# Reading a nanobody interface with a YdhG-like protein

Target, a YdhG-like domain-containing protein from Oceanobacillus (possibly one domain of it): MASKLTFETIDEYISQFPNDIQEKLNTLRAIIKDAAPAAQEKISYQMPTFALKGNLIHFAAYKHHIGLYPGASGVAAFEKELAGYKTSKGTVQIPIEEQLPSELIGKIVKFKVDENMNKAEARRKR

Starting nanobody: QVQLQESGGGLVQAGSSLRLACAATGSDIEDYFMGWYRQAPGKQRGMVAIIYDEGGTNYADSVKGRFTISRDNAKNTVYLQMNSLKPEDTATYYCHALAIEEDEGEGPRQGYWGQGTQVTVSS

Co-folded model of the target and the binder:
């Protein structure tokens, strides 16, 4: 009784879903890539992850929602824009049947890029 | 950073239930992906359950339908409800936390582990 516990690529992760979910996940992936073209794709904690000088954002598909994980700083910075979604300190739930809020996601990702770049600059100067 | 302390293990007969708790200190669990892993003697440590948020969980196939991971942010605690226990569930159970945000300067993150709690299921 073995199950696959990890995925090595975002393509591998996405391939496990039905075609309509694959299309939604690839749309999300494209939104993030457009907002952070220099970011590296990876898998972290069994989820698609984009990184640039640290993790920017994770995402995953569940039965009833897409989970978006910008972390506490990302959720706090966009609290008003995220008011219509179920959130926690570092997480956002986007109902699976709803259209992705492309502009908002792009803004969150760009914020995380700026944040990570500032942190990296601070480390280099030390 | 975060320190994790497991409790709730023990020796039980097959078919019984146990509830494990992972109490966290030093940081809020809301900043972390949280999970339970287990290791039987002679085996590699393997994922049992992960909780990303209230609606986002992932389970090993061997425990689906029997185990439930949950979190209580007010108590800074993660739980694993284990029902219909089988002898093959016998293992040391470890709580694990991985920060949602990663500082590039910290290098590859391994996350934080608890010390483990023993679960033994007799036939």
């Amino acid at each position: 009784m073995a199950s696959k516990l990890t995925f090595e690529t975002i393509d591998e992760y996405i391939s496990q879903f039905p075609n309509d979910i694959q299309e939604k996940l690839n749309t999300l992936r494209a939104i993030i890539k457009d907002a952070a073209p220099a970011a590296q794709e990876k898998i972290s904690y069994q989820m698609p992850t984009f990184a640039l000088k640290g993790n920017l954002i994770h995402f995953a598909a569940y039965k009833h929602h897409i989970g978006l994980y910008p972390g506490a700083s990302g959720v706090a910075a966009f609290e008003k824009e995220l008011a219509g979604y179920k959130t926690s300190k570092g997480t956002v739930q986007i109902p699976i049947e709803e259209q992705l809020p492309s502009e908002l996601i792009g803004k969150i990702v760009k914020f995380k890029v700026d944040e990570n770049m500032n942190k990296a600059e601070a480390r280099r100067k030390r | 950073q975060v320190q994790l302390q497991e409790s709730g293990g023990g020796l039980v007969q097959a078919g019984s239930s146990l509830r494990l708790a992972c109490a966290a200190t030093g940081s809020d669990i809301e900043d972390y992906f949280m999970g339970w892993y287990r290791q039987a003697p002679g085996k590699q440590r393997g994922m049992v359950a992960i909780i990303y948020d209230e609606g986002g969980t992932n389970y090993a196939d061997s425990v689906k339908g029997r185990f439930t991971i949950s979190r209580d942010n007010a108590k800074n605690t993660v739980y694993l409800q284990m029902n219909s226990l089988k002898p093959e569930d016998t293992a040391t159970y470890y709580c694990h936390a991985l920060a949602i945000e990663e500082d590039e300067g910290e290098g590859p993150r391994q996350g934080y582990w608890g010390q483990g709690t023993q679960v033994t299921v007799s036939s």

The site includes the target's Tyr45, Met47, His58, Tyr62 and Tyr69, with Lys89, Lys112 and Arg123 offering positive charges. Residues are numbered sequentially along each chain, not by an antibody scheme. All structures and effects on the interface are computed predictions, not measurements. Each mutant is built from, and compared with, the best design so far.

## Contacts with the target's aromatic residues

In the binder's CDR3, Ile100 rests against target Gly71 and hydrogen-bonds through its backbone to His58. What does Ile100Leu do?

Result: The predicted loss is large, and the mutant cannot be placed reliably. Leucine is the same size but branches farther from the backbone, so shape probably matters here.

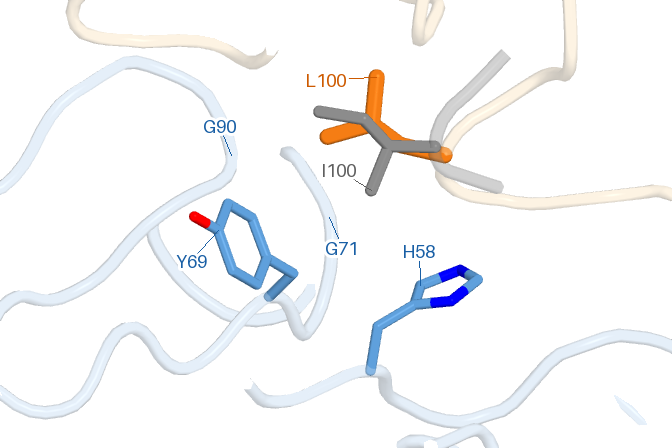
Ile100Leu near target His58, Tyr69, Gly71 and Gly90, with the old side chain gray, the new one orange and target residues blue. Here and below, any dashes link polar atoms that lie close in one sampled model; only those that persist from model to model count as bonds in the text.

Binder Tyr52, in CDR2, touches target Met47, Tyr62 and Tyr69 and hydrogen-bonds to the Tyr45 backbone. How does Tyr52Asn fare?

Result: The modelled interface deteriorates, and the binding position becomes uncertain. A short polar group probably cannot replace the ring's broad contact.

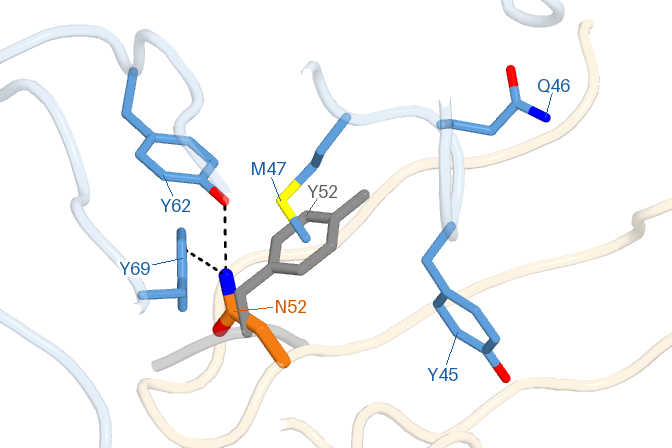
Tyr52Asn with target Tyr45, Met47, Tyr62 and Tyr69.

Also in CDR2, binder Ile50 lies against target Tyr45. What follows from Ile50Phe?

Result: It is computed to be strongly unfavorable, with no dependable pose. The rigid ring may be too bulky for this spot.

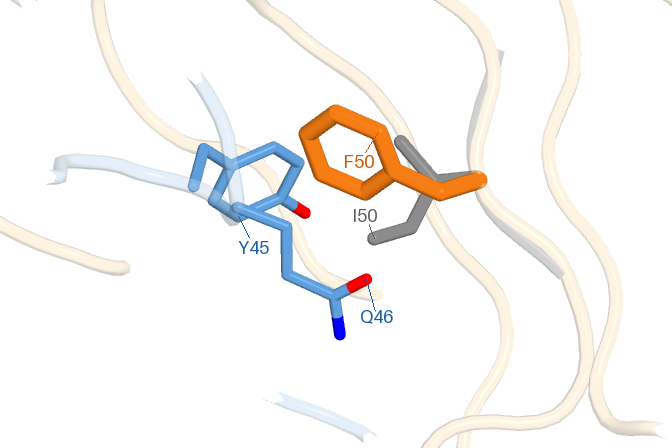
Ile50Phe, overlaid on the earlier pose, beside target Tyr45 and Gln46.

## Around the three binding loops

Binder Glu30 in CDR1 contacts target Lys89, while Gly56 in CDR2 grazes Tyr62 and His65. What happens with Glu30His and Gly56Gln together?

Result: The pair brings a predicted loss. The binder shifts, Gln56 settles against Tyr62 and His65, and His30 scarcely reaches Lys89. Binder Asp53 and Glu54 gain hydrogen bonds, but losing an acid beside the lysine, crowding at position 56, or both may outweigh them.

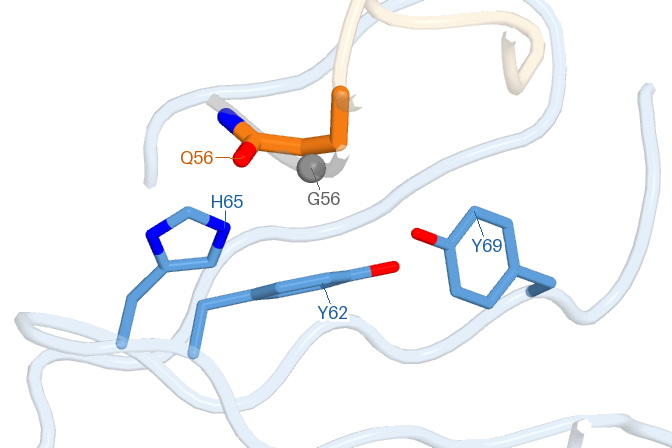
Gly56Gln with target Tyr62, His65 and Tyr69.

Binder Glu106, in CDR3, has no lasting contact with the target. What is the effect of Glu106Asp?

Result: The modelled interface improves, and this mutant becomes the best design so far. The pose shifts, but Asp106 makes no steady contact either, so contacts do not explain the gain.

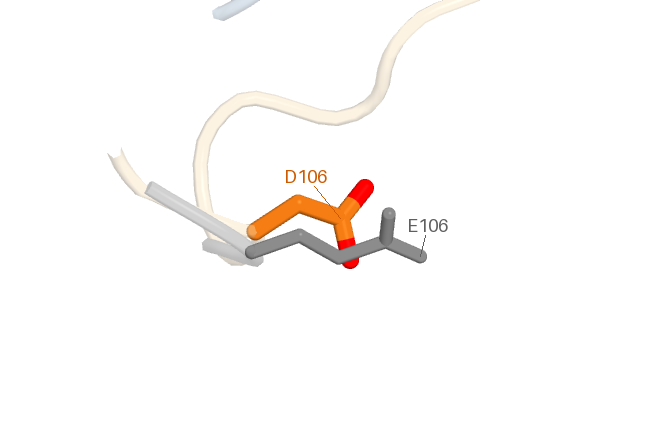
Glu106Asp, with no target residue close enough to draw.

In CDR1, binder Asp28 forms a salt bridge with target Lys89. How does the longer acid of Asp28Glu compare?

Result: It is computed to be unfavorable. The salt bridge survives, leaving the cause unclear, though keeping the charge is evidently not enough.

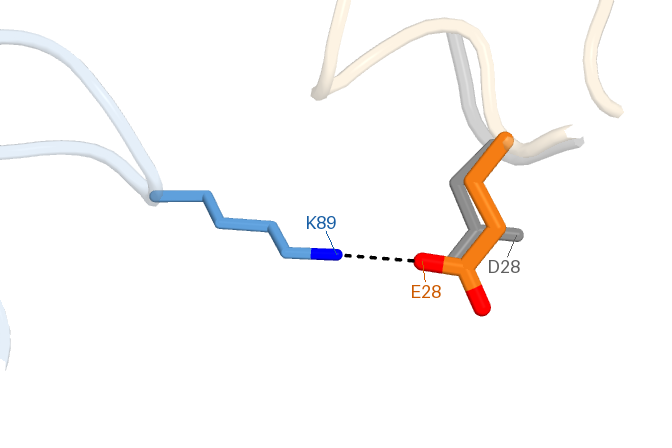
Asp28Glu beside target Lys89.

Binder Gly56 only brushes target Tyr62 and His65. What does Gly56Arg do on its own?

Result: A loss is predicted. Arginine leans on both residues, but binder Tyr52 loses Tyr62, and Asp53 loses its contacts with Tyr69 and Thr91. The added side chain seems to displace its neighbors.

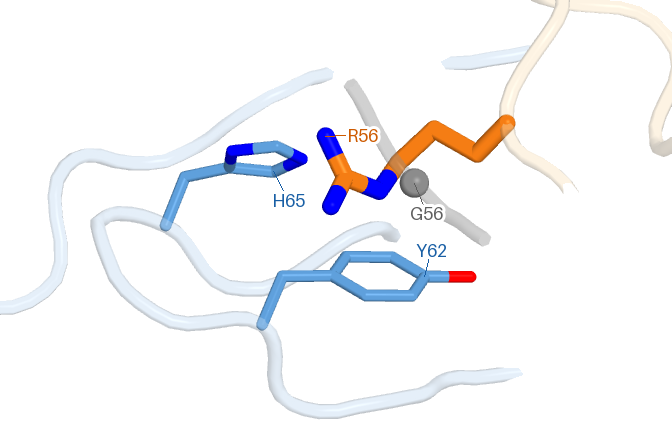
Gly56Arg with target Tyr62 and His65.

In the binder's CDR3, Leu98 touches target Tyr45, and Glu102 contacts Asn55, with hydrogen bonds that include a backbone pairing. What comes of Leu98Val with Glu102Tyr?

Result: The pair is computed to be favorable, and both replacements are kept. Val98 still touches Tyr45, and Tyr102 retains the backbone pairing. Binder Asp53 gains contact with His65 and Asn58 bonds to Gln46, while the backbone bonds from Gly35 and His96 to Tyr45 disappear. Neither replacement can be credited alone.

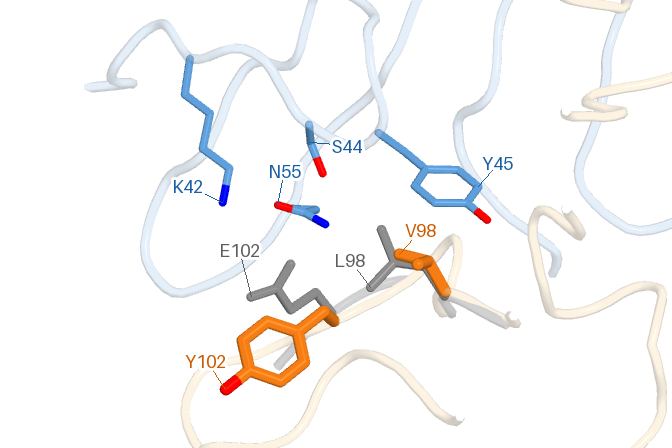
Leu98Val and Glu102Tyr with target Lys42, Ser44, Tyr45 and Asn55.

Binder Gly55, in CDR2, makes only glancing contact with target Tyr62 and His65. How does Gly55Glu fare?

Result: There is a predicted gain, and the replacement is carried forward. Glu55 forms a salt bridge with target Lys86 and a hydrogen bond with Gln93, which loses its bond to the backbone of binder Glu54. The long acid probably helps by reaching a previously unpaired positive charge.

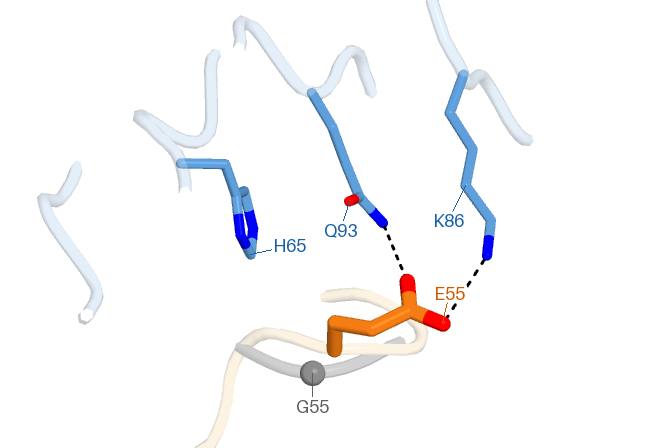
Gly55Glu with target His65, Lys86 and Gln93.

Binder Asp31, in CDR1, lies against target Lys89 and forms a salt bridge with it. What does Asp31Glu change?

Result: The modelled interface is about as good as before, so Asp31 stays. Glutamate keeps both interactions, and binder Ile100 picks up contact with target Gly90. Either acid appears to fit.

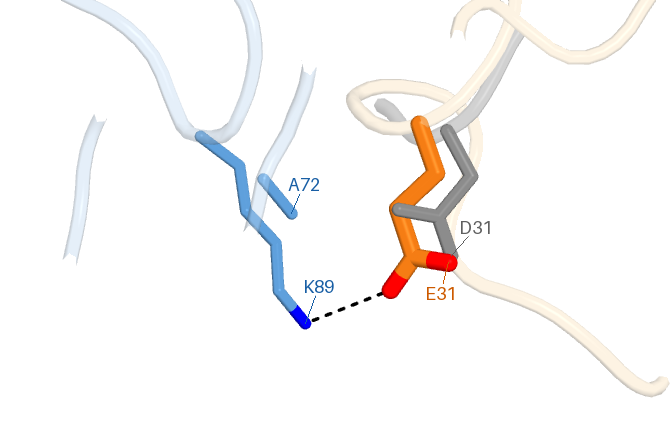
Asp31Glu with target Ala72 and Lys89.

## The aromatic patch and its edges

Binder Tyr52 spans target Tyr45, Met47, Tyr62 and Tyr69, whereas Ala99 in CDR3 has no steady partner. What happens with Tyr52Asp and Ala99Glu?

Result: The modelled interface deteriorates sharply. Asp52 reaches only Tyr69, Glu99 finds no partner, and binder Asp28 and Glu30 lose Lys89, despite new contacts from Asp53 and Glu54. As with Tyr52Asn, the missing ring is a plausible cause, although Glu99 may contribute.

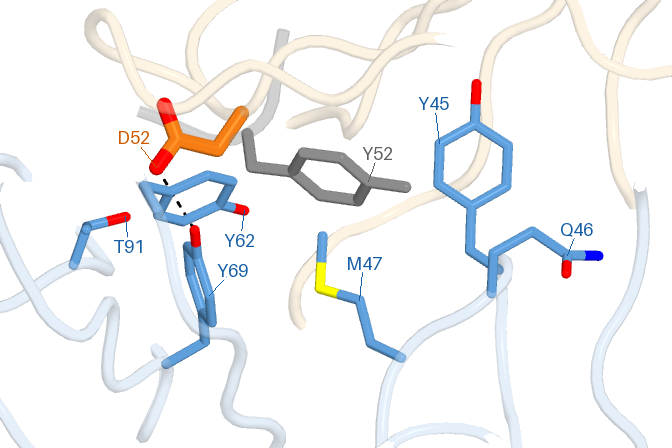
Tyr52Asp with target Tyr45, Met47, Tyr62 and Tyr69.

In CDR2, binder Gly56 skims target Tyr62 and His65, and Thr57 skims Tyr62. What is the effect of Gly56Thr with Thr57Ile?

Result: A large loss is predicted. Thr56 touches Tyr62 and bonds to His65, while Ile57 remains marginal. Binder Asp53 loses His65, and Glu30 loses its bond to the Lys89 backbone. Threonine may compete with Asp53, but the two replacements cannot be separated.

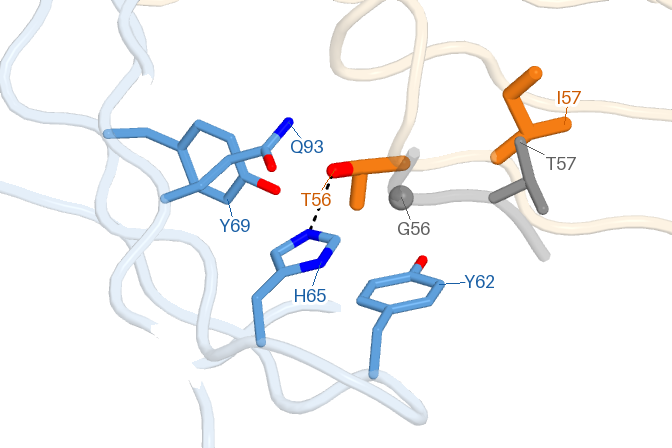
Gly56Thr and Thr57Ile with target Tyr62, His65, Tyr69 and Gln93.

Binder Phe33, in CDR1, sits among target Tyr45, Met47, His58 and Tyr69, and Val98 also touches Tyr45. How do Phe33Tyr and Val98Ile fare together?

Result: They are computed to be very unfavorable. Ile98 keeps Tyr45, but the pose shifts, Tyr33 loses His58 and Tyr69, and binder Asp28 and Glu30 let go of Lys89. The pocket may lack room for a hydroxyl, though Ile98 could share the blame.

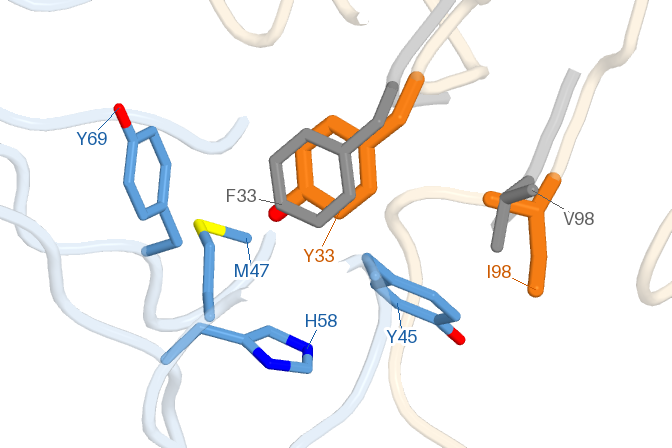
Phe33Tyr and Val98Ile with target Tyr45, Met47, His58 and Tyr69.

Binder Gly56 offers no side chain to nearby target Tyr62 and His65. What does Gly56Trp do?

Result: The modelled interface deteriorates greatly. Tryptophan spreads over target Tyr62, His65, Ile66, Gly67, Tyr69 and Gln93, yet binder Tyr52 loses Tyr62, and hydrogen bonds from Asp53 to His65 and Glu30 to Lys89 break. The new surface seems to come at the expense of better contacts.

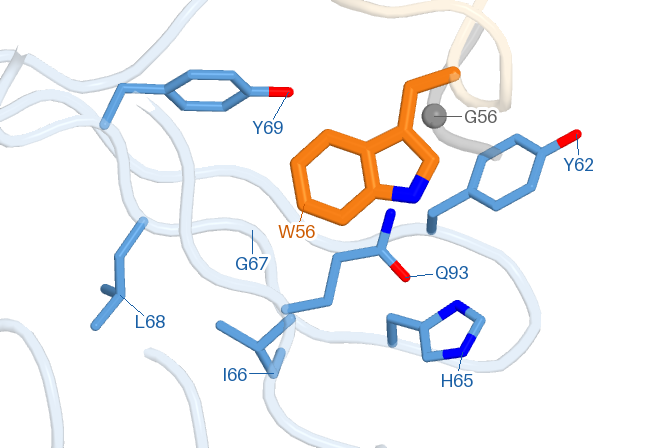
Gly56Trp with target Tyr62, His65, Tyr69 and Gln93.

## The flanks of CDR2 and CDR3

Binder Gly105, in CDR3, just reaches target Arg123, much as Gly56 does Tyr62 and His65. What follows from Gly56Thr with Gly105Trp?

Result: The combination gives a predicted loss. Thr56 bonds to target His65 and Gln93, Trp105 rests on Ala120 and Arg123, and binder Asp106 gains a salt bridge with Arg123. However, Asp53 loses His65 and its bond to Tyr69. That again suggests interference from position 56, leaving the effect of Trp105 unknown.

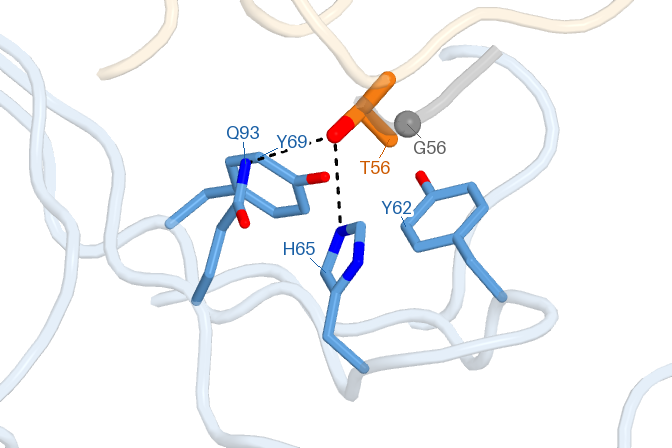
Gly56Thr with target Tyr62, His65, Tyr69 and Gln93.

Binder Gln110, late in CDR3, lightly touches target Asn55. What is the effect of Gln110Glu?

Result: The computed outcome is essentially unchanged, and Gln110 stays. Glu110 has no steady contact, suggesting that this position contributes little.

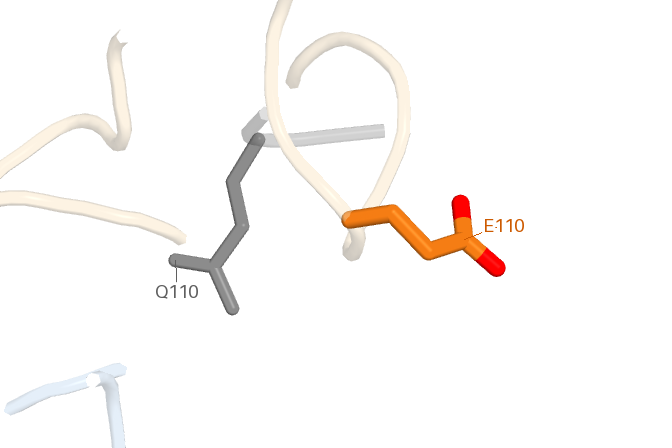
Gln110Glu, with the old binder overlaid on the new pose and no target residue close enough to draw.

Binder Gly56 sits at the fringe of target Tyr62 and His65. How does the flexible side chain of Gly56Lys fare?

Result: The predicted loss is large. Lysine contacts both residues and binder Gly35 regains its bond to Tyr45, but Tyr52 loses Tyr62 and the hold of Glu30 and Asp31 on Lys89 loosens. Every mutant with a side chain here fares worse, suggesting that the loop needs glycine's small size or backbone freedom.

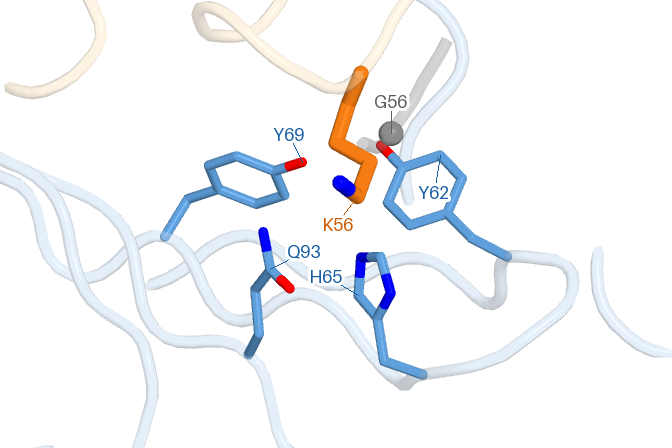
Gly56Lys with target Tyr62, His65, Tyr69 and Gln93.

## What the target wants

The best design overall carries Gly55Glu, Leu98Val, Glu102Tyr and Glu106Asp. It has a confidently modelled interface and a large predicted gain over the start.

Final nanobody: QVQLQESGGGLVQAGSSLRLACAATGSDIEDYFMGWYRQAPGKQRGMVAIIYDEEGTNYADSVKGRFTISRDNAKNTVYLQMNSLKPEDTATYYCHAVAIEYDEGDGPRQGYWGQGTQVTVSS

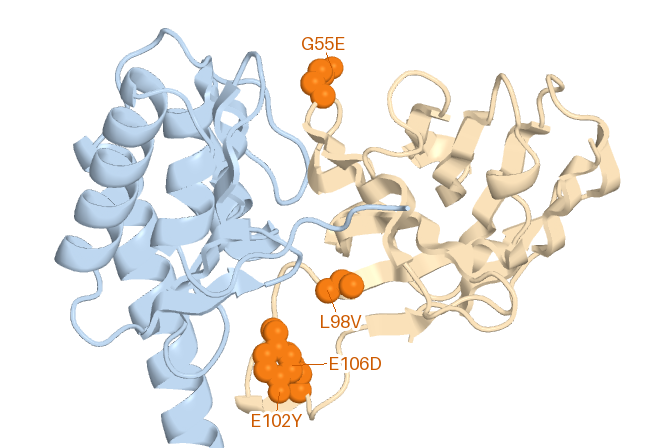
The final complex, with the target pale blue, the binder pale orange and the changed side chains as orange spheres.

The predictions favor an aromatic center, with binder Phe33 and Tyr52 covering the target's patch of Tyr45, Met47, His58, Tyr62 and Tyr69. Nearby, they favor isoleucine at binder positions 50 and 100, and valine at 98 together with tyrosine at 102. The backbones of binder residues 100 and 102 bond to target His58 and Asn55.

Around this center, the favored design pairs acids with the target's positive charges. Binder Asp28, Glu30 and an acid at 31 surround Lys89, while Glu55 meets Lys86. Binder Glu101 and Asp103, both untested, meet Lys112 and Arg123. Asp106 is preferred for reasons the contacts do not reveal.

The predictions argue against a short polar residue at binder position 52, phenylalanine at 50, leucine at 100, a longer acid at 28 and any of the tested side chains at 56. They favor new contacts that leave the existing hold on Lys89 and the bonds from binder Asp53 to target His65 and Tyr69 intact.